Designing a minibinder against a TetR family regulator

The target, a TetR family transcriptional regulator from Acidaminobacter (possibly one domain of it): MEIQTNKRVPRGARTKKKIFDAAIELIKTKGYQNVTIDEICAACNVTKGAFYYHFSTKESVIEQIHLDTDQIVERKIAQLLKMPPSLKIFQDMSYFYGEITVERGVEVMRHKLHSSLDSDPLSGGYHNFFDPEKRPVLKLFKSIFQEIQKNGEVIQEVTFEYFFRHLIITYNGVVLDWCCSDGSYDLPSEIEMATQRYLKSFQTKYQD

The starting minibinder: RRKKKSGGDGDDDEEDEILSEILMDILDILVPILSISDFFRVLIYLAQNYDDLEEVVHYGVHLFARSSN

Backbone model:
């Protein structure tokens, strides 16, 4: 397993990533309820003190799955920017998010979905998922969308917020179905097909 | 703006690492100064014109996402 060694990454961020990865792997193989914080700390050679410095509870690891995924996606976006911005970037990102979801596994994702449904609406859980202050990658997605719209590929009357919310609804619908099927089919391929149809609905050249 | 530098000896590796650090320092300076649109276009320019600056572009993407502008 390769760990990022860029010296511009704060030392605390490397430790947090180690703890997160160990926790997710244990949850993937043993199930959420069967994993203890002691086991997580042993697996990555950290103290309980180090764990609690980064995560208030075992549940908070699950709550940060999307932030960890977003950081992985930032590197992918840096690679995708080698091509002129287009809707293909969003299709490729959706496929890549799907690949990460498969790697995390049905057990982890089933629990993440359950946790999302139990979130207190007053705490801003749902709204935080769409808030660029809580989810920094959204600022990048919005800027990519604005370049795509500026070049005429996407119809002008669609806002990023509407576009993105419905893209996420489509993606999460497929992930939910995949979890219900116990991971029985090729998730990235199903996401690619579903998102491709959705993305076409916004393309200037396909409007009637 | 610097173009891709193809292979060389060990001095090229050290020179490339130093160049990357300088470019990252420049990005740190530019992120609060440039508009959101202008900074993003700098990242696009670096990504499209230099094959060996992936770490620099990744760092810039990280900065961009977390900028207060």
């Amino acid at each position: 397993m390769e760990i990022q060694t860029n010296k511009r990454v704060p030392r605390g961020a490397r430790t947090k990533k180690k703890i997160f990865d160990a926790a997710i792997e244990l949850i993937k193989t043993k199930g959420y309820q069967n994993v203890t914080i002691d086991e997580i700390c042993a697996a990555c050679n950290v103290t309980k003190g180090a764990f609690y410095y980064h995560f208030s509870t075992k549940e908070s690891v699950i709550e940060q799955i999307h932030l960890d995924t977003d950081q992985i996606v930032e590197r992918k976006i840096a690679q995708l920017l080698k091509m002129p911005p287009s809707l293909k970037i969003f299709q490729d990102m959706s496929y890549f998010y799907g690949e990460i979801t498969v790697e995390r596994g049905v057990e982890v994702m089933r629990h993440k979905l359950h946790s999302s449904l139990d979130s207190d609406p007053l705490s801003g859980g749902y709204h935080n998922f769409f808030d660029p202050e809580k989810r920094p990658v959204l600022k990048l997605f919005k800027s990519i969308f604005q370049e795509i719209q500026k070049n005429g590929e996407v119809i002008q009357e669609v806002t990023f917020e509407y576009f993105f919310r419905h893209l996420i609804i489509t993606y999460n619908g497929v992930v939910l179905d995949w979890c219900c099927s116990d991971g029985s089919y090729d998730l990235p391929s199903e996401i690619e097909m579903a998102t491709q149809r959705y993305l076409k609905s916004f393309q200037t050249k396909y409007q009637d | 703006r610097r173009k891709k530098k193809s292979g060389g000896d060990g001095d090229d590796d050290e020179e490339d690492e130093i160049l990357s650090e300088i470019l990252m320092d420049i990005l740190d300076i530019l992120v609060p100064i440039l508009s959101i649109s202008d900074f993003f276009r700098v990242l696009i320019y670096l990504a499209q014109n230099y094959d060996d600056l992936e770490e620099v572009v990744h760092y810039g993407v990280h900065l961009f996402a977390r900028s207060s502008n």

The site is mostly helical. Target residues Ala78, Leu81 and Leu140 offer a nonpolar surface, bordered by the charged Glu74, Arg75, Lys82, Lys139, Glu147 and Lys150. Helices 2 and 3 of the binder lie against this region, while helix 1 meets Arg8 in a target loop. The binder has 69 residues, so every higher number belongs to the target, as does Arg8.

All structures and outcomes here come from computational prediction, and none is an experimental measurement. Each mutant is made from the template, the best design so far, and is compared with it.

Mutant 1. E21N + E55Y is predicted to bind far more weakly. In the template, binder Glu21 in helix 1 forms a salt bridge and a backbone hydrogen bond with target Arg8, and Glu55 in helix 3 pairs with target Arg75. Both replacements remove a negative charge facing an arginine, a plausible cause of the loss. The mutant cannot be placed reliably, and the blame cannot be divided between them.

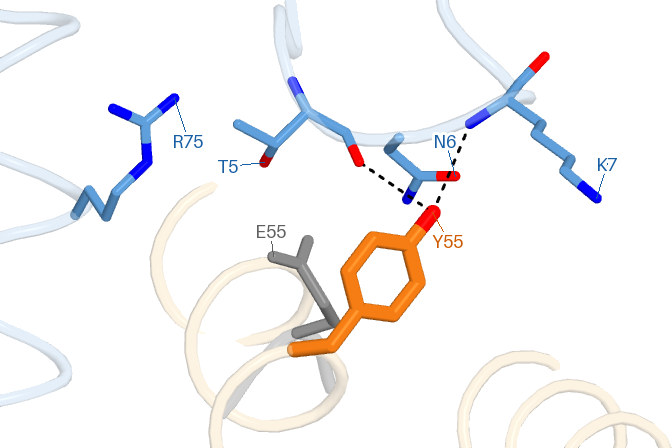
E55Y near target Lys7 and Arg75, with the old side chain in gray, the new one in orange and target residues in blue. Here and below, any dashes link polar atoms that lie close in one sampled model; only those that persist from model to model count as bonds in the text.

Mutant 2. I44L is expected to leave affinity about the same. Binder Ile44, in helix 2, only grazes target Leu81 and Pro85, whereas leucine rests against both. Moving the branch of the side chain seems to bring it closer without a clear benefit, and the template keeps isoleucine.

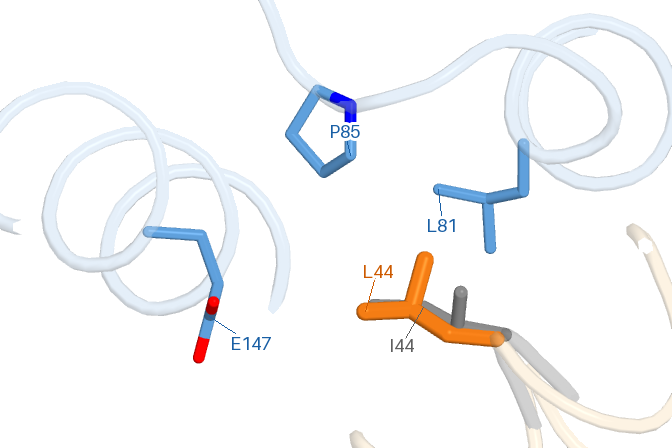
I44L beside target Leu81, Pro85 and Glu147.

Mutant 3. D51S + E54G + F64Y + S68Q is predicted to impair binding. In helix 3, Gly54 gives up the hydrogen bond and packing that glutamate made with target Gln79, and Tyr64 gains a hydrogen bond to Ser143 but leaves Lys139. The binder's loop positions 51 and 68 have little contact before or after. The binder also shifts, breaking the bridge from its Arg41 to target Glu147. One new hydrogen bond apparently does not offset these losses.

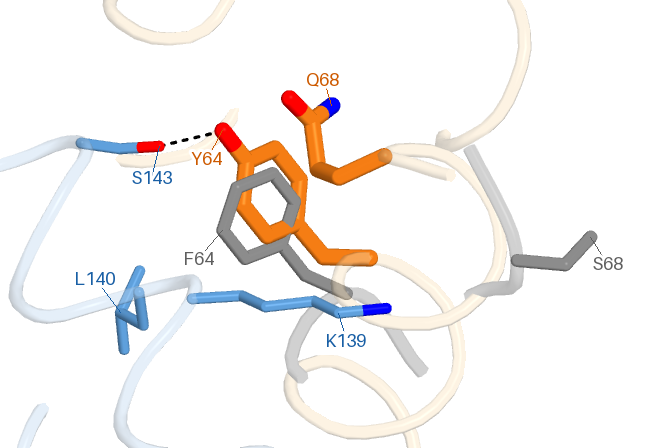
F64Y and S68Q with target Lys139, Leu140 and Ser143.

Mutant 4. E54Q + N69D is expected to reduce affinity sharply. The binder adopts a different pose, in which Gln54 has left target Gln79 and merely brushes Gln71 and Arg75. The terminal residue 69 loses its faint contact with Lys139. Glutamine preserves the shape of glutamate, so the charge at 54 may matter, although N69D could also contribute.

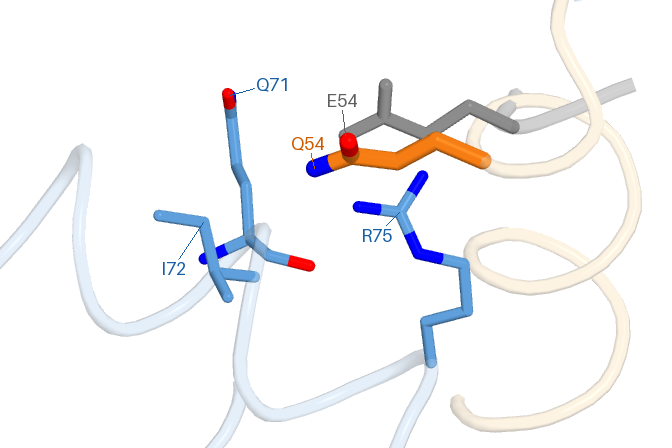
E54Q near target Gln71, Ile72 and Arg75, with the old binder laid onto the new pose.

Mutant 5. E55L alone is predicted to be very harmful. Leucine cannot make the salt bridge that binder Glu55 forms with target Arg75, and no dependable arrangement of the complex emerges. Because this replacement is isolated, it suggests that position 55 needs an acid. Losing that acid could also be enough to explain mutant 1.

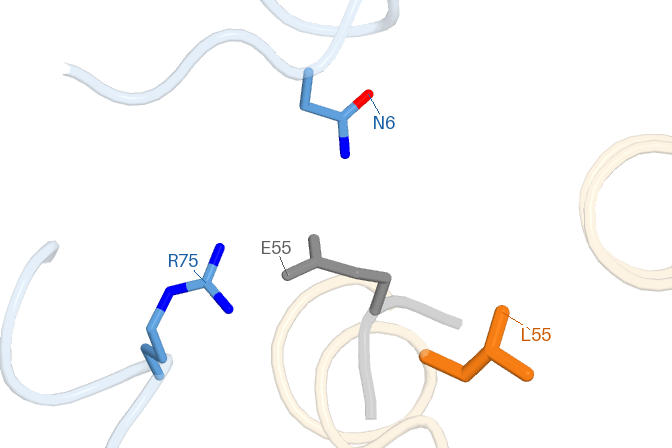
E55L near target Asn6 and Arg75, with the mutant laid onto the template's pose.

Mutant 6. E55I + V57T + H62I + S67T is predicted to bind much worse. In the template, binder Val57 lies against target Ala78, His62 just reaches Glu74, and the loop residue Ser67 makes a backbone hydrogen bond with Lys139. The mutant's placement is too uncertain to follow these contacts. Once again the acid facing Arg75 is gone, so we learn little about the other replacements.

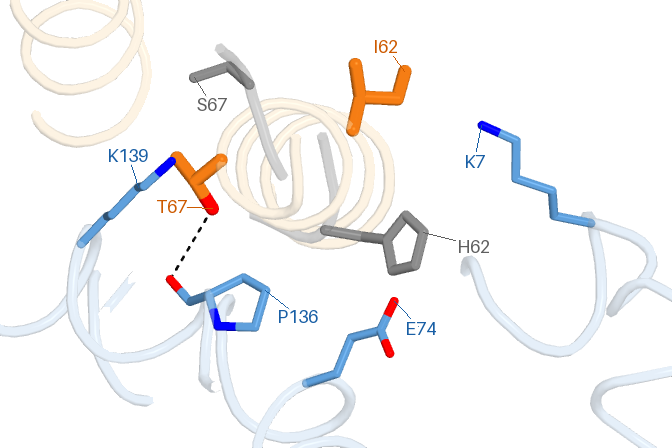
S67T and H62I with target Glu74, Pro136 and Lys139.

Mutant 7. V61F is predicted to bind more weakly. Binder Val61, in helix 3, sits against target Glu74, Ala78 and Leu140. Phenylalanine trades Glu74 for Leu81, while binder Ala47 loses contact with Lys82. The surroundings suit a hydrophobic residue, but a rigid ring may be too bulky to let the neighboring helix settle.

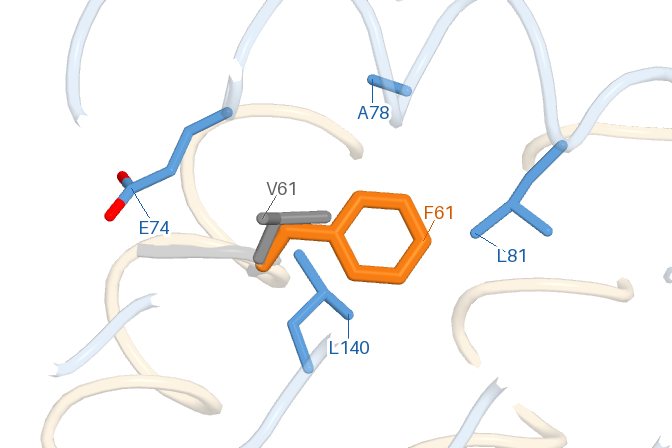
V61F among target Glu74, Ala78, Leu81 and Leu140.

Mutant 8. R41K is predicted to be harmless, though it brings no gain and is not kept. Binder Arg41, in helix 2, bridges to target Glu147 while lying near the similarly charged Lys150. Lysine loses the bridge and remains near Lys150. We can infer that this particular salt bridge contributes little.

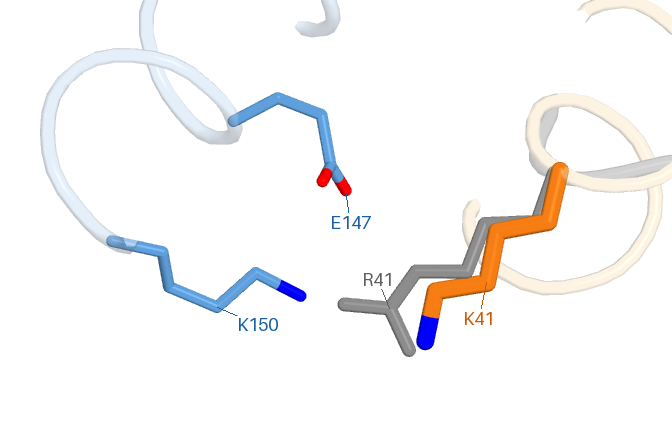
R41K facing target Glu147 and Lys150.

Mutant 9. E21D + V57W + H58D + R66I is expected to reduce affinity. The shorter Asp21 hardly reaches target Arg8, and Ile66 loses the arginine's bridge to Glu74 and its contact with Pro136. Trp57 keeps Ala78, adds Ile77 and hydrogen bonds to the Glu74 backbone. Asp58 pairs with Arg75, but the bridge from binder Glu55 disappears, so Arg75 has only changed partners. The losses seem to outweigh the new contacts.

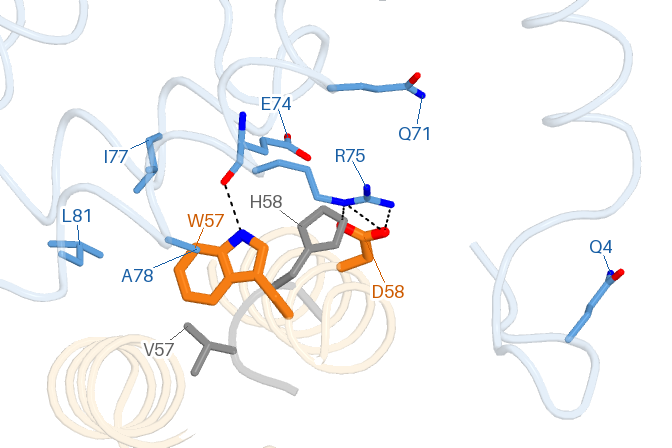
V57W and H58D with target Glu74, Arg75, Ile77 and Ala78.

Mutant 10. D28E + V57L is predicted to bind worse. Binder Asp28 bridges to target Arg8, but the longer glutamate finds no steady partner. Leu57 touches Lys82 instead of Ala78. The binder shifts, and its Glu21 and Met24 also let go of Arg8. Both replacements preserve chemical character, which suggests that side chain length matters at one or both positions.

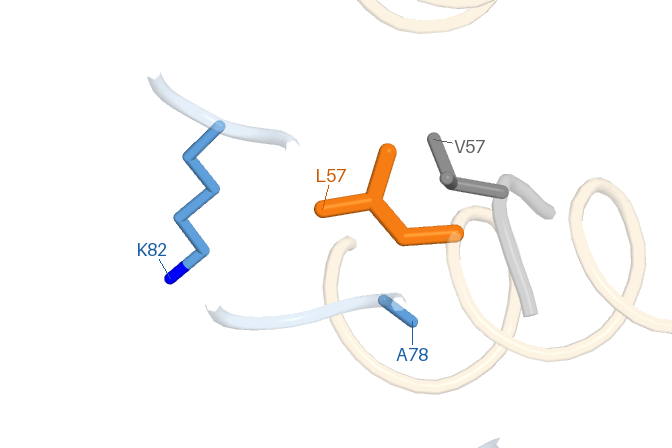
V57L beside target Ala78 and Lys82.

Mutant 11. I36D is predicted to improve binding. Binder Ile36, in helix 2, scarcely contacts target Ser143, whereas aspartate forms a salt bridge with Lys139. Hydrogen bonds also appear from binder Ser37 to Lys150 and from His62 to Glu74. The likely lesson is that an underused hydrophobic residue near a lysine can serve better as an acid. This mutant becomes the template.

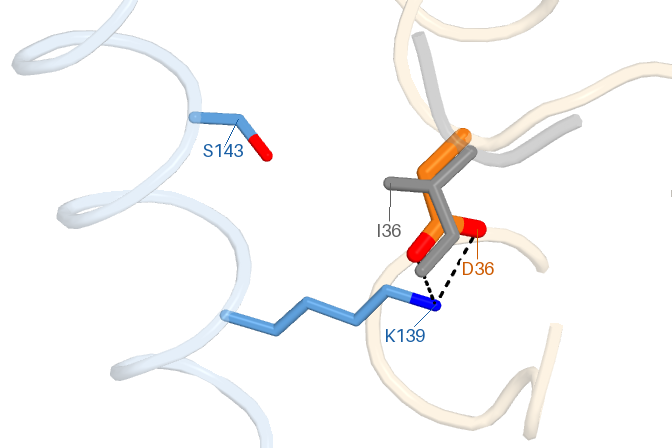
I36D near target Lys139 and Ser143.

Mutant 12. For A65V, predicted affinity is essentially unchanged. Binder Ala65, in helix 3, already touches target Pro136 and Leu140, and valine adds Val137. Elsewhere Phe40 of the binder gains Leu140, but Ser37 loses its hydrogen bond and Arg41 and Ala47 lose some packing. These changes may cancel, and the template keeps alanine.

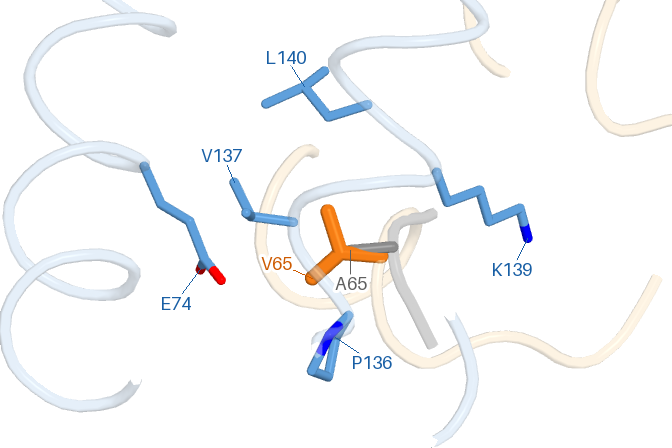
A65V against target Pro136, Val137 and Leu140.

Mutant 13. A47I + R66P is predicted to impair binding severely. Binder Ala47, in helix 2, fits against target Leu81 and Lys82, and Arg66, at the end of helix 3, contacts Glu74 and Pro136. The mutant has no trustworthy pose. Isoleucine may crowd a close fit, while proline removes the bridge to Glu74 and may distort the helix. Either could be responsible.

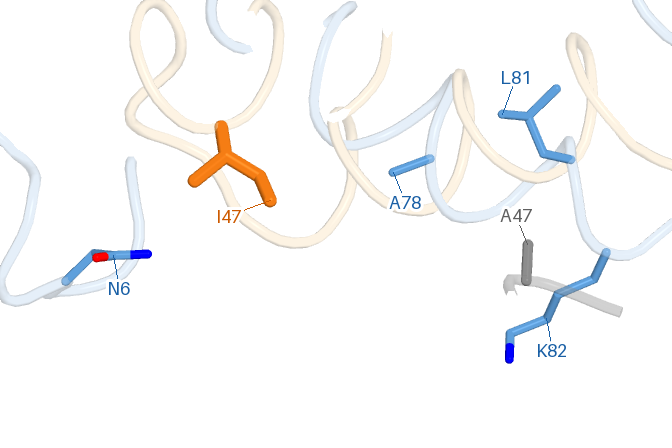
A47I near target Ala78, Leu81 and Lys82, with the mutant laid onto the template's pose.

Mutant 14. M24K + Y59H is expected to enhance affinity. Both binder positions, in helices 1 and 3, stay in contact with target Arg8. Yet Lys24 brings a like charge close to it, and His59 lacks the tyrosine's hydrogen bond, so the local contacts do not explain the gain. Elsewhere, binder Glu54 packs against Gln79 and His58 against Glu74. Both replacements enter the template.

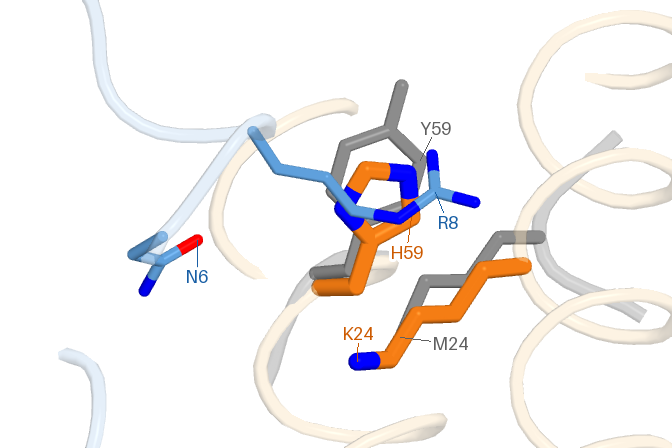
M24K and Y59H around target Asn6 and Arg8.

Mutant 15. K24D + Q48F + H58E + N69E is predicted to bind far worse. In the template, binder Gln48 in helix 2 hydrogen bonds to the backbone of target Leu81 and Met83, which a phenylalanine side chain cannot do. Glu58 would put an acid close to target Glu74. Asp24 might seem a good match for Arg8, and residue 69 had little contact to lose. With no reliable structure for the mutant, the cause remains open.

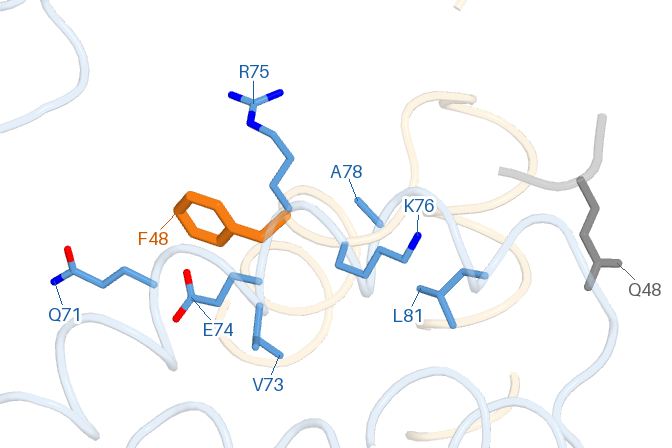
Q48F with target Arg75, Ala78 and Leu81, with the mutant laid onto the template's pose.

Mutant 16. I44L + E55D + V61L + F64L is predicted to bind more tightly. Binder Leu44 settles against target Leu81, Pro85 and Glu147, and Asp55 preserves the bridge to Arg75. Leu61 spans Ile77, Ala78, Leu81 and Leu140, perhaps fitting more flexibly than phenylalanine did. Leu64 keeps Leu140 but gives up Lys139 and Ser143. Binder Glu54 also gains bridges to Arg75 and Lys82. I44L alone was neutral on an earlier template, and no single replacement can be credited. All are carried forward.

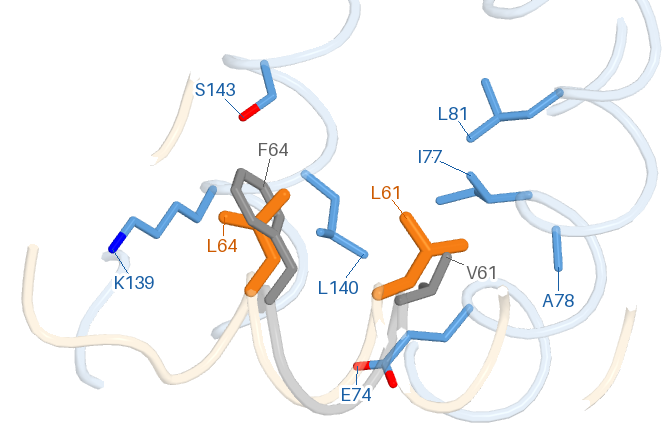
V61L and F64L with target Ile77, Ala78, Leu81 and Leu140.

Mutant 16 is the best design overall. It carries M24K + I36D + I44L + E55D + Y59H + V61L + F64L, has a confidently modelled interface, and is predicted to bind far more tightly than the starting design.

Its sequence: RRKKKSGGDGDDDEEDEILSEILKDILDILVPILSDSDFFRVLLYLAQNYDDLEDVVHHGLHLLARSSN

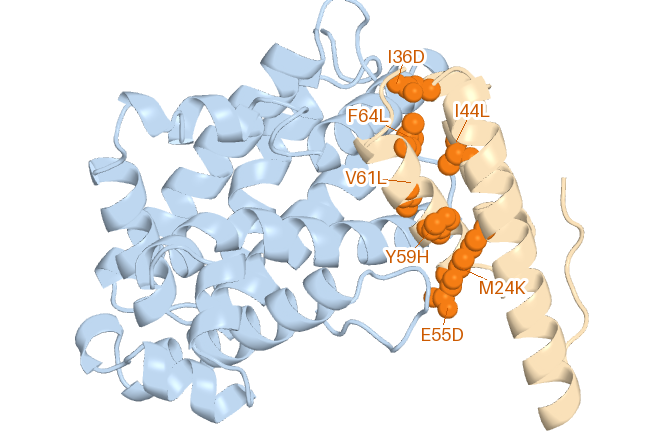
The final complex, with the target in pale blue, the binder in pale orange and the side chains that differ from the start as orange spheres.

For this target, the predictions favor a hydrophobic center bordered by well-placed acids. Binder Phe40, Leu44, Leu61 and Leu64 cover the surface around target Leu81 and Leu140, with the smaller Ala47 and Val57 beside them. Position 61 accommodates valine or leucine, and position 65 alanine or valine.

Among the charges, the clearest evidence supports an acid at binder position 55, either glutamate or aspartate, facing target Arg75, and aspartate at 36 facing Lys139. The best design also retains Glu54 near Arg75, Gln79 and Lys82, and Glu21, Asp25 and Asp28 around Arg8, along with His58 and Arg66 beside Glu74. The evidence for these is less direct, since they were changed only in combination or, for Asp25, not at all.

The predictions argue against a nonpolar residue at binder position 55 and phenylalanine at 61. More tentatively, they discourage removing the charge at 54, changing the length of the acids around target Arg8, enlarging 47, 48 or 57, and placing proline at 66.